User: The target is an HTH cro/C1-type domain-containing protein: MDIGSRLQSVRTGKGLSQRELAKRVGVTNSTISLIEQNKVSPSVSSLKKVLDGIPISLADFFTLDMDNDSQDGPFYSADDLPDLGNNDIHYFLVGKRRGARQMCILREVMPPGSDTGETMLAHDGEEGGVIVQGQVEITVGDRIRVLGPGEAYYFESRTPHRFRNVGSEPAILVSASTPPTF

The starting minibinder is: SKKRTAEYDEILRDLLVIFKARYEAAGDTKGAAHLQKMIDMVDRGEDFSRGEYRAAAIRFPGDPDLLLMLKFFRDRLEGLDMEEFDEEARRRHQ

Backbone model:
């Protein structure tokens, strides 16, 4: 669920129209509508002011149990996978969004030039993946390899690692990690 | 991008503390430790790298609330303040 949809759910759950909320906050009706449609992006302080009009704290807003559209499974369409990434690298999560899981499966989309970063990460567990499209340079410890479609990796996650798309096309890979919690 | 403000850092830090407390209560000490690392980065004025968001996706895949919050805060360094927001909304309103 995105910010706009979450705001709409909280507002309607309190029985407030967009006009009533706008009046409480001291903004135009259009301001609330544009936030809920994700047409404009409020700052942290602006979102807080809007939420004070409901009222709801930022803490409660971000801790609401409002996972929507996630199905119990076992089958998911491509559009049902929530993107846990950003405008750079996309991490589409496979499976239920809530609850304990034994593994994390991601469909990852890396635009050209994207990079997980020079400061490599290490954590407990294991991970592996298969390149579906494009090319990904993968660093594991002091070893570096460029992998293409059908090629795979597998390593202990405690080993520092870094992923880069050194090609000119988007790269797509499917990864799995366990345990998902640390 | 706008620089982080004291208000931004205070709110982000408070939210991370709340999530950390939830992980502590659930007995997930490694998750709580990771959230403490993020709190410490905020206290030092450091930004989260792109690799940190991947690490969070791997570590907390069952917590979309936490991940939505982290994404919101990262993206909102470029967001509008209330006066700019209301003016933009007025310009779009016919």
């Amino acid at each position: 669920m995105d910010i706009g949809s979450r705001l709409q759910s909280v507002r309607t759950g309190k029985g407030l129209s967009q006009r009533e909320l706008a009046k409480r906050v001291g903004v135009t009706n259009s301001t609330i509508s544009l936030i809920e449609q994700n047409k404009v992006s409020p700052s942290v302080s602006s979102l807080k002011k809007v939420l004070d009009g409901i009222p709801i704290s930022l803490a409660d807003f971000f801790t609401l149990d409002m996972d929507n559209d996630s199905q119990d499974g076992p089958f998911y369409s491509a559009d049902d996978l929530p993107d846990l990434g950003n405008n750079d690298i996309h991490y589409f999560l496979v499976g239920k969004r809530r609850g304990a899981r034994q593994m994390c499966i991601l469909r990852e989309v890396m635009p050209p030039g994207s990079d997980t970063g020079e400061t490599m990460l290490a954590h407990d567990g294991e991970e592996g993946g298969v390149i579906v499209q494009g090319q990904v340079e993968i660093t594991v410890g002091d070893r570096i390899r460029v992998l293409g479609p059908g090629e795979a990796y597998y390593f202990e996650s405690r080993t520092p690692h870094r992923f880069r798309n050194v090609g000119s096309e988007p790269a797509i890979l499917v990864s799995a990690s366990t345990p998902p919690t640390f | 991008s706008k620089k982080r403000t004291a208000e931004y850092d205070e709110i982000l830090r408070d939210l991370l503390v709340i999530f950390k407390a939830r992980y502590e209560a659930a007995g997930d000490t490694k998750g709580a430790a990771h959230l403490q690392k993020m709190i410490d980065m905020v206290d030092r004025g450091e930004d989260f790298s792109r690799g940190e968001y991947r690490a969070a996706a791997i570590r907390f895949p069952g917590d979309p609330d936490l991940l939505l919050m982290l994404k919101f805060f990262r993206d909102r360094l470029e967001g509008l303040d209330m006066e700019e927001f209301d003016e933009e909304a007025r310009r779009r309103h016919q």

Where do they meet?

Advisor: Binder helices 1, 4 and 5 lie against the target's helical region, around Thr31, Val44 and Phe62. Helix 3 reaches the target's strands near Tyr91 and Glu108. All structures and outcomes here are predictions, not measurements, and real binding may differ.

User: In the first round, would Arg50→Glu hurt how this binder sticks to the target?

Advisor: No, it is predicted to help greatly, and this variant becomes the parent, the design that later mutations build on. This helix 3 position trades a salt bridge with target Asp88 for contacts with target Ile89 and Thr116 and a backbone hydrogen bond to Tyr91. Binder Arg22 and Arg59 also gain contacts. Together these may outweigh placing two negative charges close together.

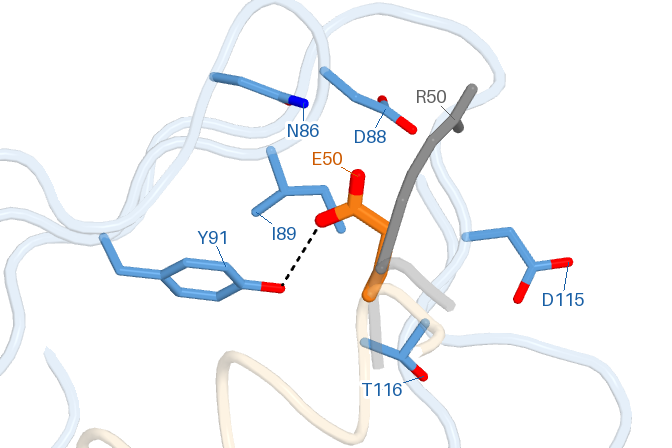
Arg50→Glu, with the old side chain gray, the new one orange, and target residues including Asp88, Ile89 and Tyr91 blue. Dashes in these pictures mark polar contacts in a single prediction; the discussion ignores those that don't recur across predictions.

User: Will Phe85→Ile let the binder engage the target more strongly?

Advisor: No, about as strongly in the prediction, so the parent stays. On helix 5, isoleucine loses target Ser46 but still touches Thr31, Ile35, Val40 and Pro42, suggesting that an aromatic ring is optional here.

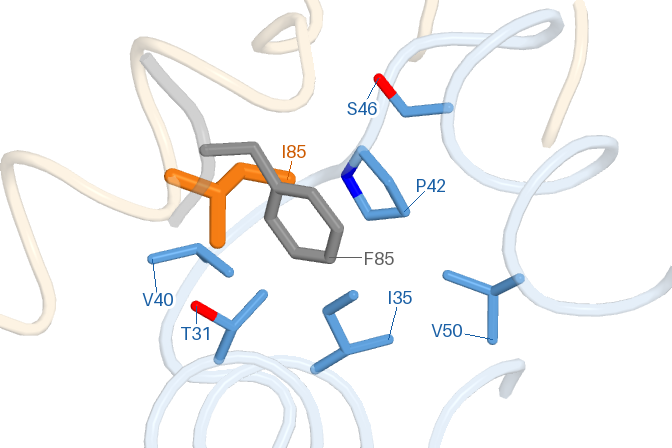
Phe85→Ile beside target Thr31, Ile35, Val40 and Pro42.

User: Judge the Arg59→Ser variant: does binding drop?

Advisor: Yes, predicted binding drops, so arginine stays. Serine seems too short to reach from helix 3 to target Pro180, and binder Arg22 also loses its salt bridge with target Asp65.

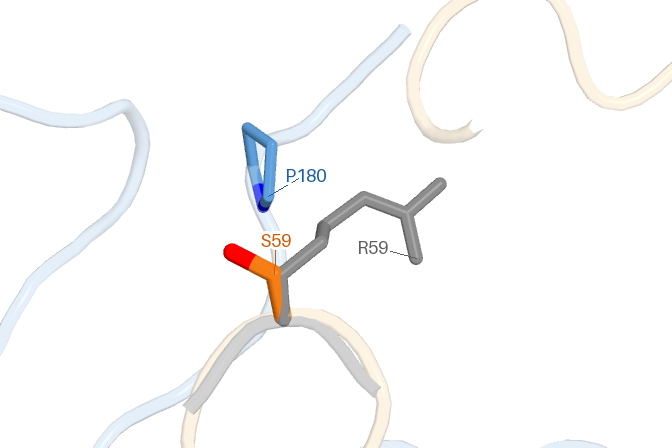
Arg59→Ser with target Pro180.

User: Does Phe72→Val make the association less stable?

Advisor: Yes, the modelled association is less stable, and the mutation is dropped. The helix 4 phenylalanine spans a hydrophobic patch of target Ile3, Val44, Leu47 and Phe62. Valine reaches only Ile3 and Phe62, probably leaving the patch underfilled.

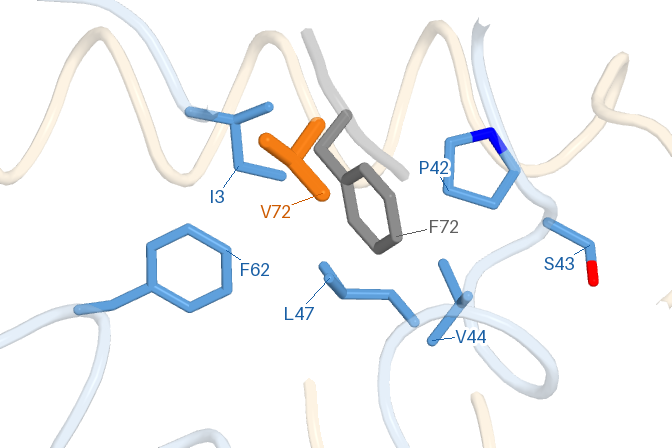
Phe72→Val among target Ile3, Val44, Leu47 and Phe62.

User: Following Ala57→Ile, how does the binder compare with the parent?

Advisor: It is predicted to bind better and becomes the parent. Alanine on helix 3 only grazes target Leu84 and Cys104, whereas isoleucine rests against Leu84, Tyr91 and Leu106. The larger side chain likely fills unused hydrophobic space.

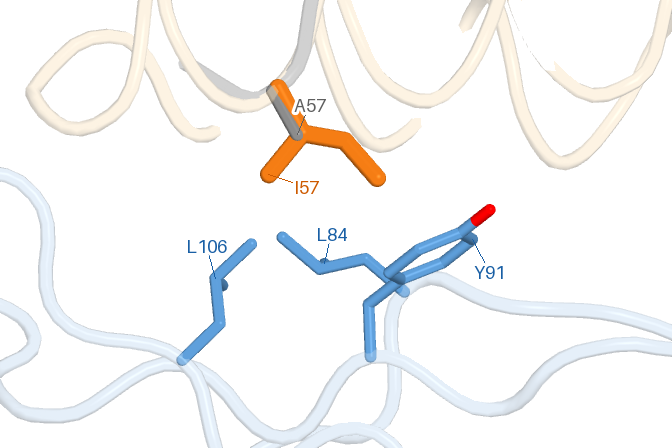
Ala57→Ile with target Leu84, Tyr91 and Leu106.

User: Could Asp65→Asn cost the binder some of its grip?

Advisor: No, the computed grip stays as before, and aspartate remains. This helix 4 residue gives up salt bridges with target Arg6 and Arg98, but asparagine hydrogen-bonds to Arg6 and the target's Leu64 backbone. It also removes a negative charge near target Asp65 and Asp67, so the effects may cancel.

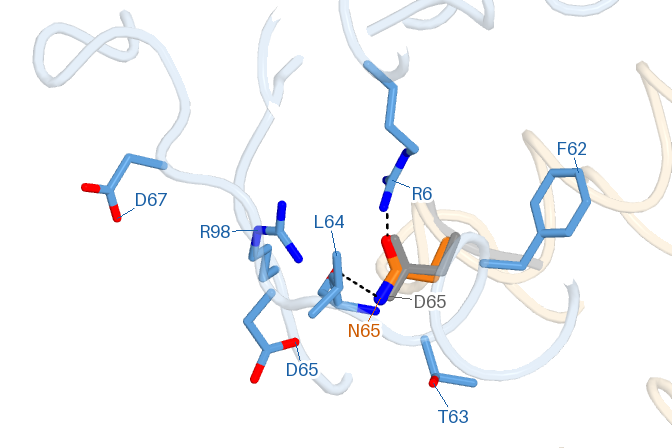
Binder Asp65→Asn near target Arg6, Leu64, Asp65, Asp67 and Arg98.

User: Would Arg54→Glu hurt how the binder sticks?

Advisor: Yes, it's predicted to hurt badly, so the parent stands. From helix 3, arginine forms salt bridges with target Glu108 and Glu127 and lies against Tyr91 and Phe163. Glutamate holds no lasting contact, and the binder shifts on the target, plausibly because that acidic pair repels it.

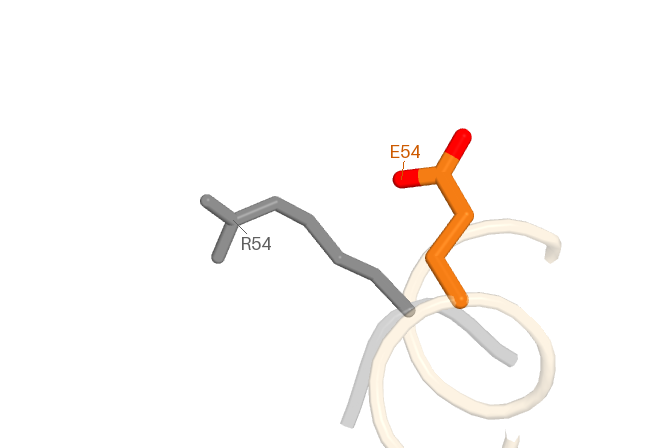
Arg54→Glu, with the old binder overlaid on the new pose and no target residue near enough to draw.

User: Will Leu67→Val let the binder engage more strongly?

Advisor: No, it is expected to engage less strongly, and leucine is kept. Both side chains touch target Leu84 from helix 4. Elsewhere, binder Arg74 loses target Asn86 while binder Tyr53 gains a hydrogen bond, so the contacts offer no clear explanation.

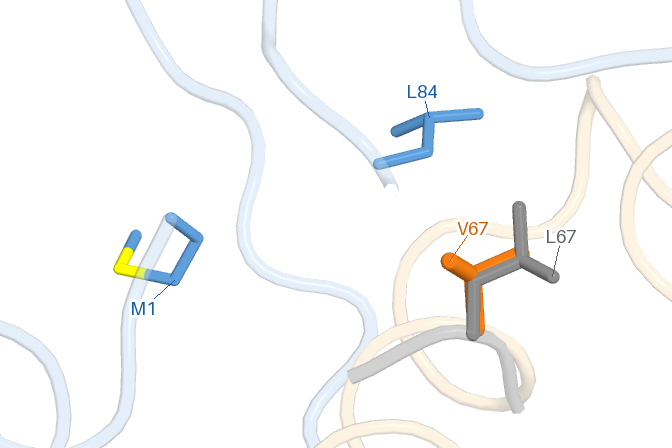
Leu67→Val beside target Met1 and Leu84.

User: Judge Ile11→Ser in this round: does binding drop?

Advisor: No, predicted binding climbs, making this the parent. The helix 1 position exchanges hydrophobic contacts with target Val44 and Leu58 for a hydrogen bond to Lys48. Binder Glu7 now pairs with that lysine too, and binder Leu15 picks up target Leu58. The new polar contacts may more than repay the lost packing.

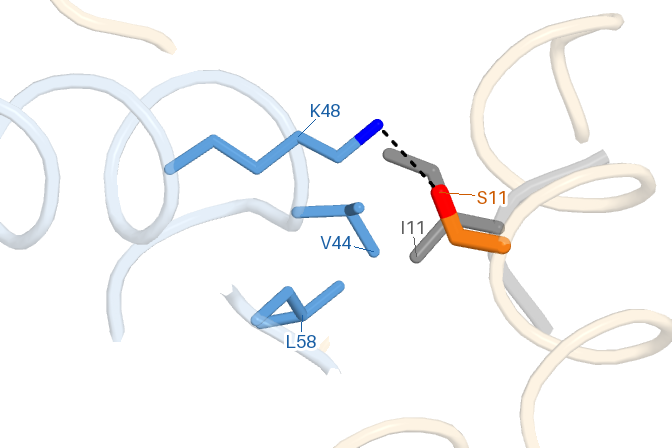
Ile11→Ser with target Val44, Lys48 and Leu58.

User: Does Asp86→Glu make the association less stable?

Advisor: No, computed stability is about the same, and the parent is unchanged. On helix 5, glutamate still touches target Val27 and hydrogen-bonds to the Thr28 backbone. Aspartate's bonds to the target's Thr28 and Thr31 side chains disappear, apparently at little net cost.

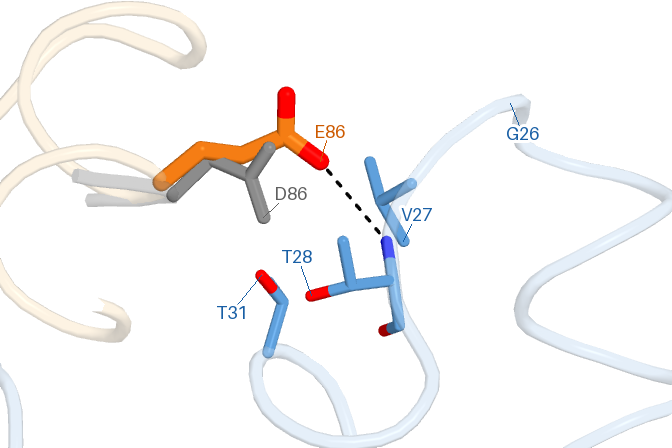
Asp86→Glu near target Val27, Thr28 and Thr31.

User: Following Arg76→Ala, how does binding compare with the parent's?

Advisor: The variant is predicted to bind better and takes over as parent. At this helix 4 position, alanine keeps target Ser43 but loses Val44. Elsewhere, binder Asp63 gains a salt bridge with target Arg98. Removing a bulky, charged side chain may let the binder settle differently, though the local contacts don't explain the gain.

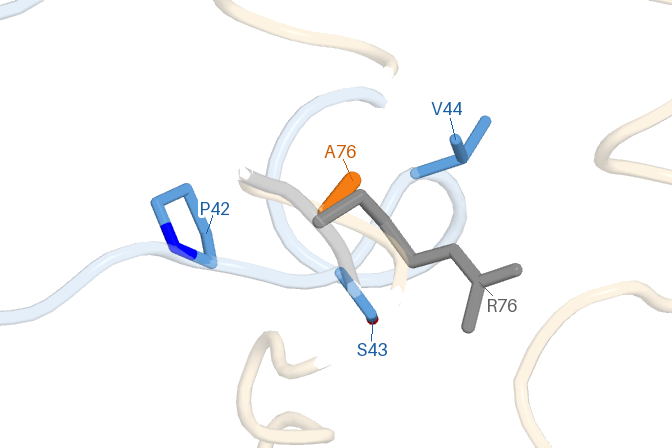
Arg76→Ala beside target Pro42, Ser43 and Val44.

User: Could Lys30→Ser cost the binder some grip?

Advisor: No, the modelled grip holds, though the mutation isn't carried forward. The helix 2 lysine forms a salt bridge with target Asp124, while serine merely brushes Pro180. That bridge seems to add little, as is common for ion pairs exposed to water.

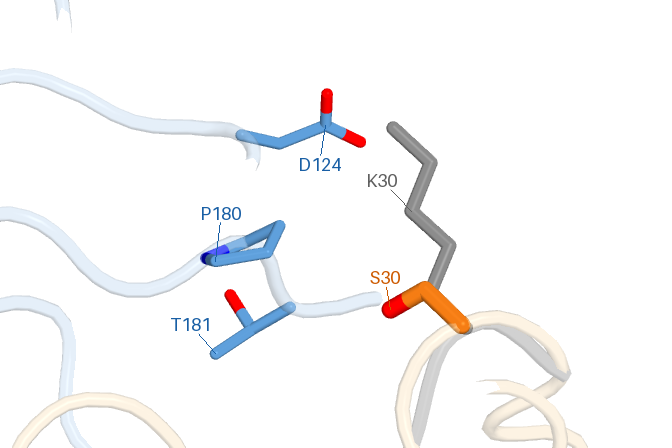
Lys30→Ser with target Asp124, Pro180 and Thr181.

User: Would Ala26→Met hurt how the binder sticks?

Advisor: No, the prediction shows no real effect, and alanine stays. It only skims target Phe182 from helix 1, and methionine finds no consistent partner despite its length.

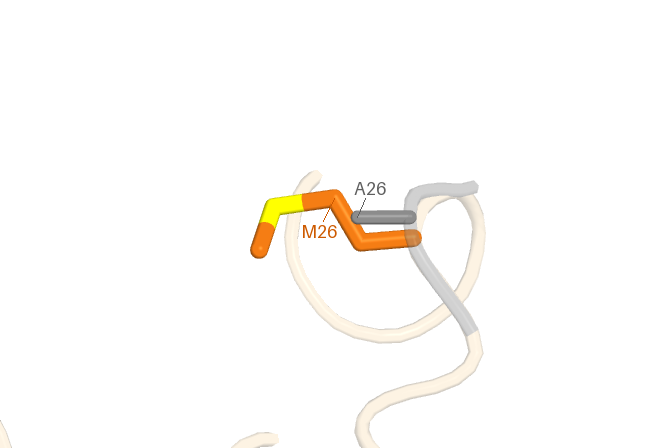
Ala26→Met, with no target residue close enough to show.

User: Will Tyr8→Phe let the binder engage more strongly?

Advisor: No, it is expected to engage about as strongly, so tyrosine remains. Either ring on helix 1 lies against target Val44, which suggests the hydroxyl contributes little.

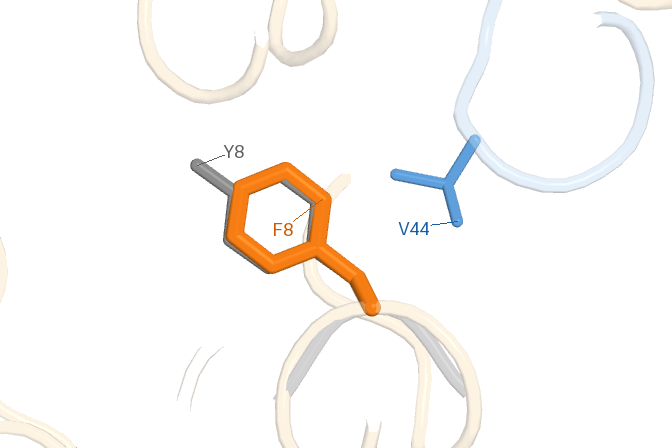
Tyr8→Phe beside target Val44.

User: Judge the Pro61→Ala variant: does binding drop?

Advisor: No, predicted binding holds steady, and the parent keeps proline. In the loop after helix 3, proline touches target Arg101, Cys104 and Pro179. Alanine retains the packing against Cys104 and makes a backbone hydrogen bond to Arg101, perhaps offsetting what it loses.

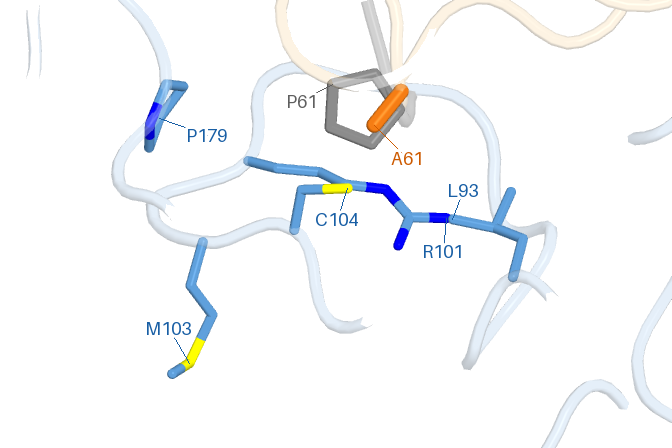
Pro61→Ala near target Arg101, Cys104 and Pro179.

User: Does Met82→Leu make the association less stable?

Advisor: No, modelled stability is about the same, so methionine stays. Both residues on helix 5 contact target Val27, Ser46 and Lys49 and make a backbone hydrogen bond to Ser46. A similarly sized hydrophobic side chain appears to serve equally well.

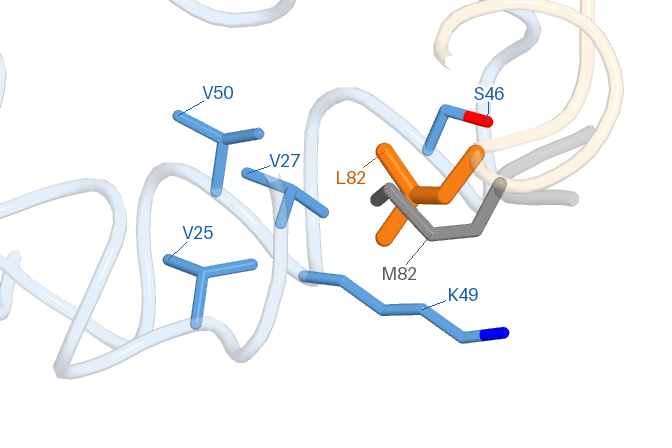
Met82→Leu with target Val27, Ser46 and Lys49.

User: Which design comes out best overall?

Advisor: The one combining Arg50→Glu, Ala57→Ile, Ile11→Ser and Arg76→Ala, which is predicted to bind far better than the start. Its sequence is: SKKRTAEYDESLRDLLVIFKARYEAAGDTKGAAHLQKMIDMVDRGEDFSEGEYRAAIIRFPGDPDLLLMLKFFRDALEGLDMEEFDEEARRRHQ

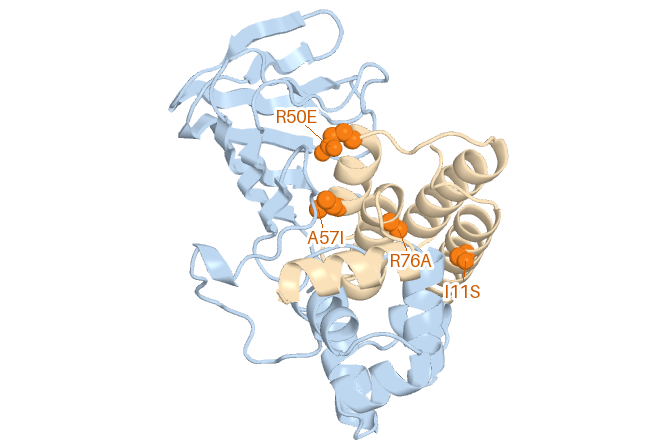
The whole final complex, with the target pale blue, the binder pale orange and the side chains that differ from the start as orange spheres.

User: What does this target want from a binder?

Advisor: Against the target's strands, the predictions favor a positive Arg54 facing target Glu108 and Glu127, and a substantial hydrophobic residue, Ile57, against target Leu84, Tyr91 and Leu106. Nearby on the binder, they prefer glutamate to arginine at 50, a long Arg59 reaching target Pro180, and leucine to valine at 67.

Against the helical region, they favor a large Phe72 in the hydrophobic patch, a small polar Ser11 beside target Lys48, and alanine over arginine at 76. Binder Leu80 adds backbone hydrogen bonds to target Ser41 and Ser43, though no round tests it. Helix 5 accepts the similar side chains tried at 82, 85 and 86, and the mutations at binder positions 8, 26, 30, 61 and 65 make little predicted difference.

Above all, the predictions argue against reversing the charge at binder position 54, and then against shrinking the side chains at 59, 67 and 72.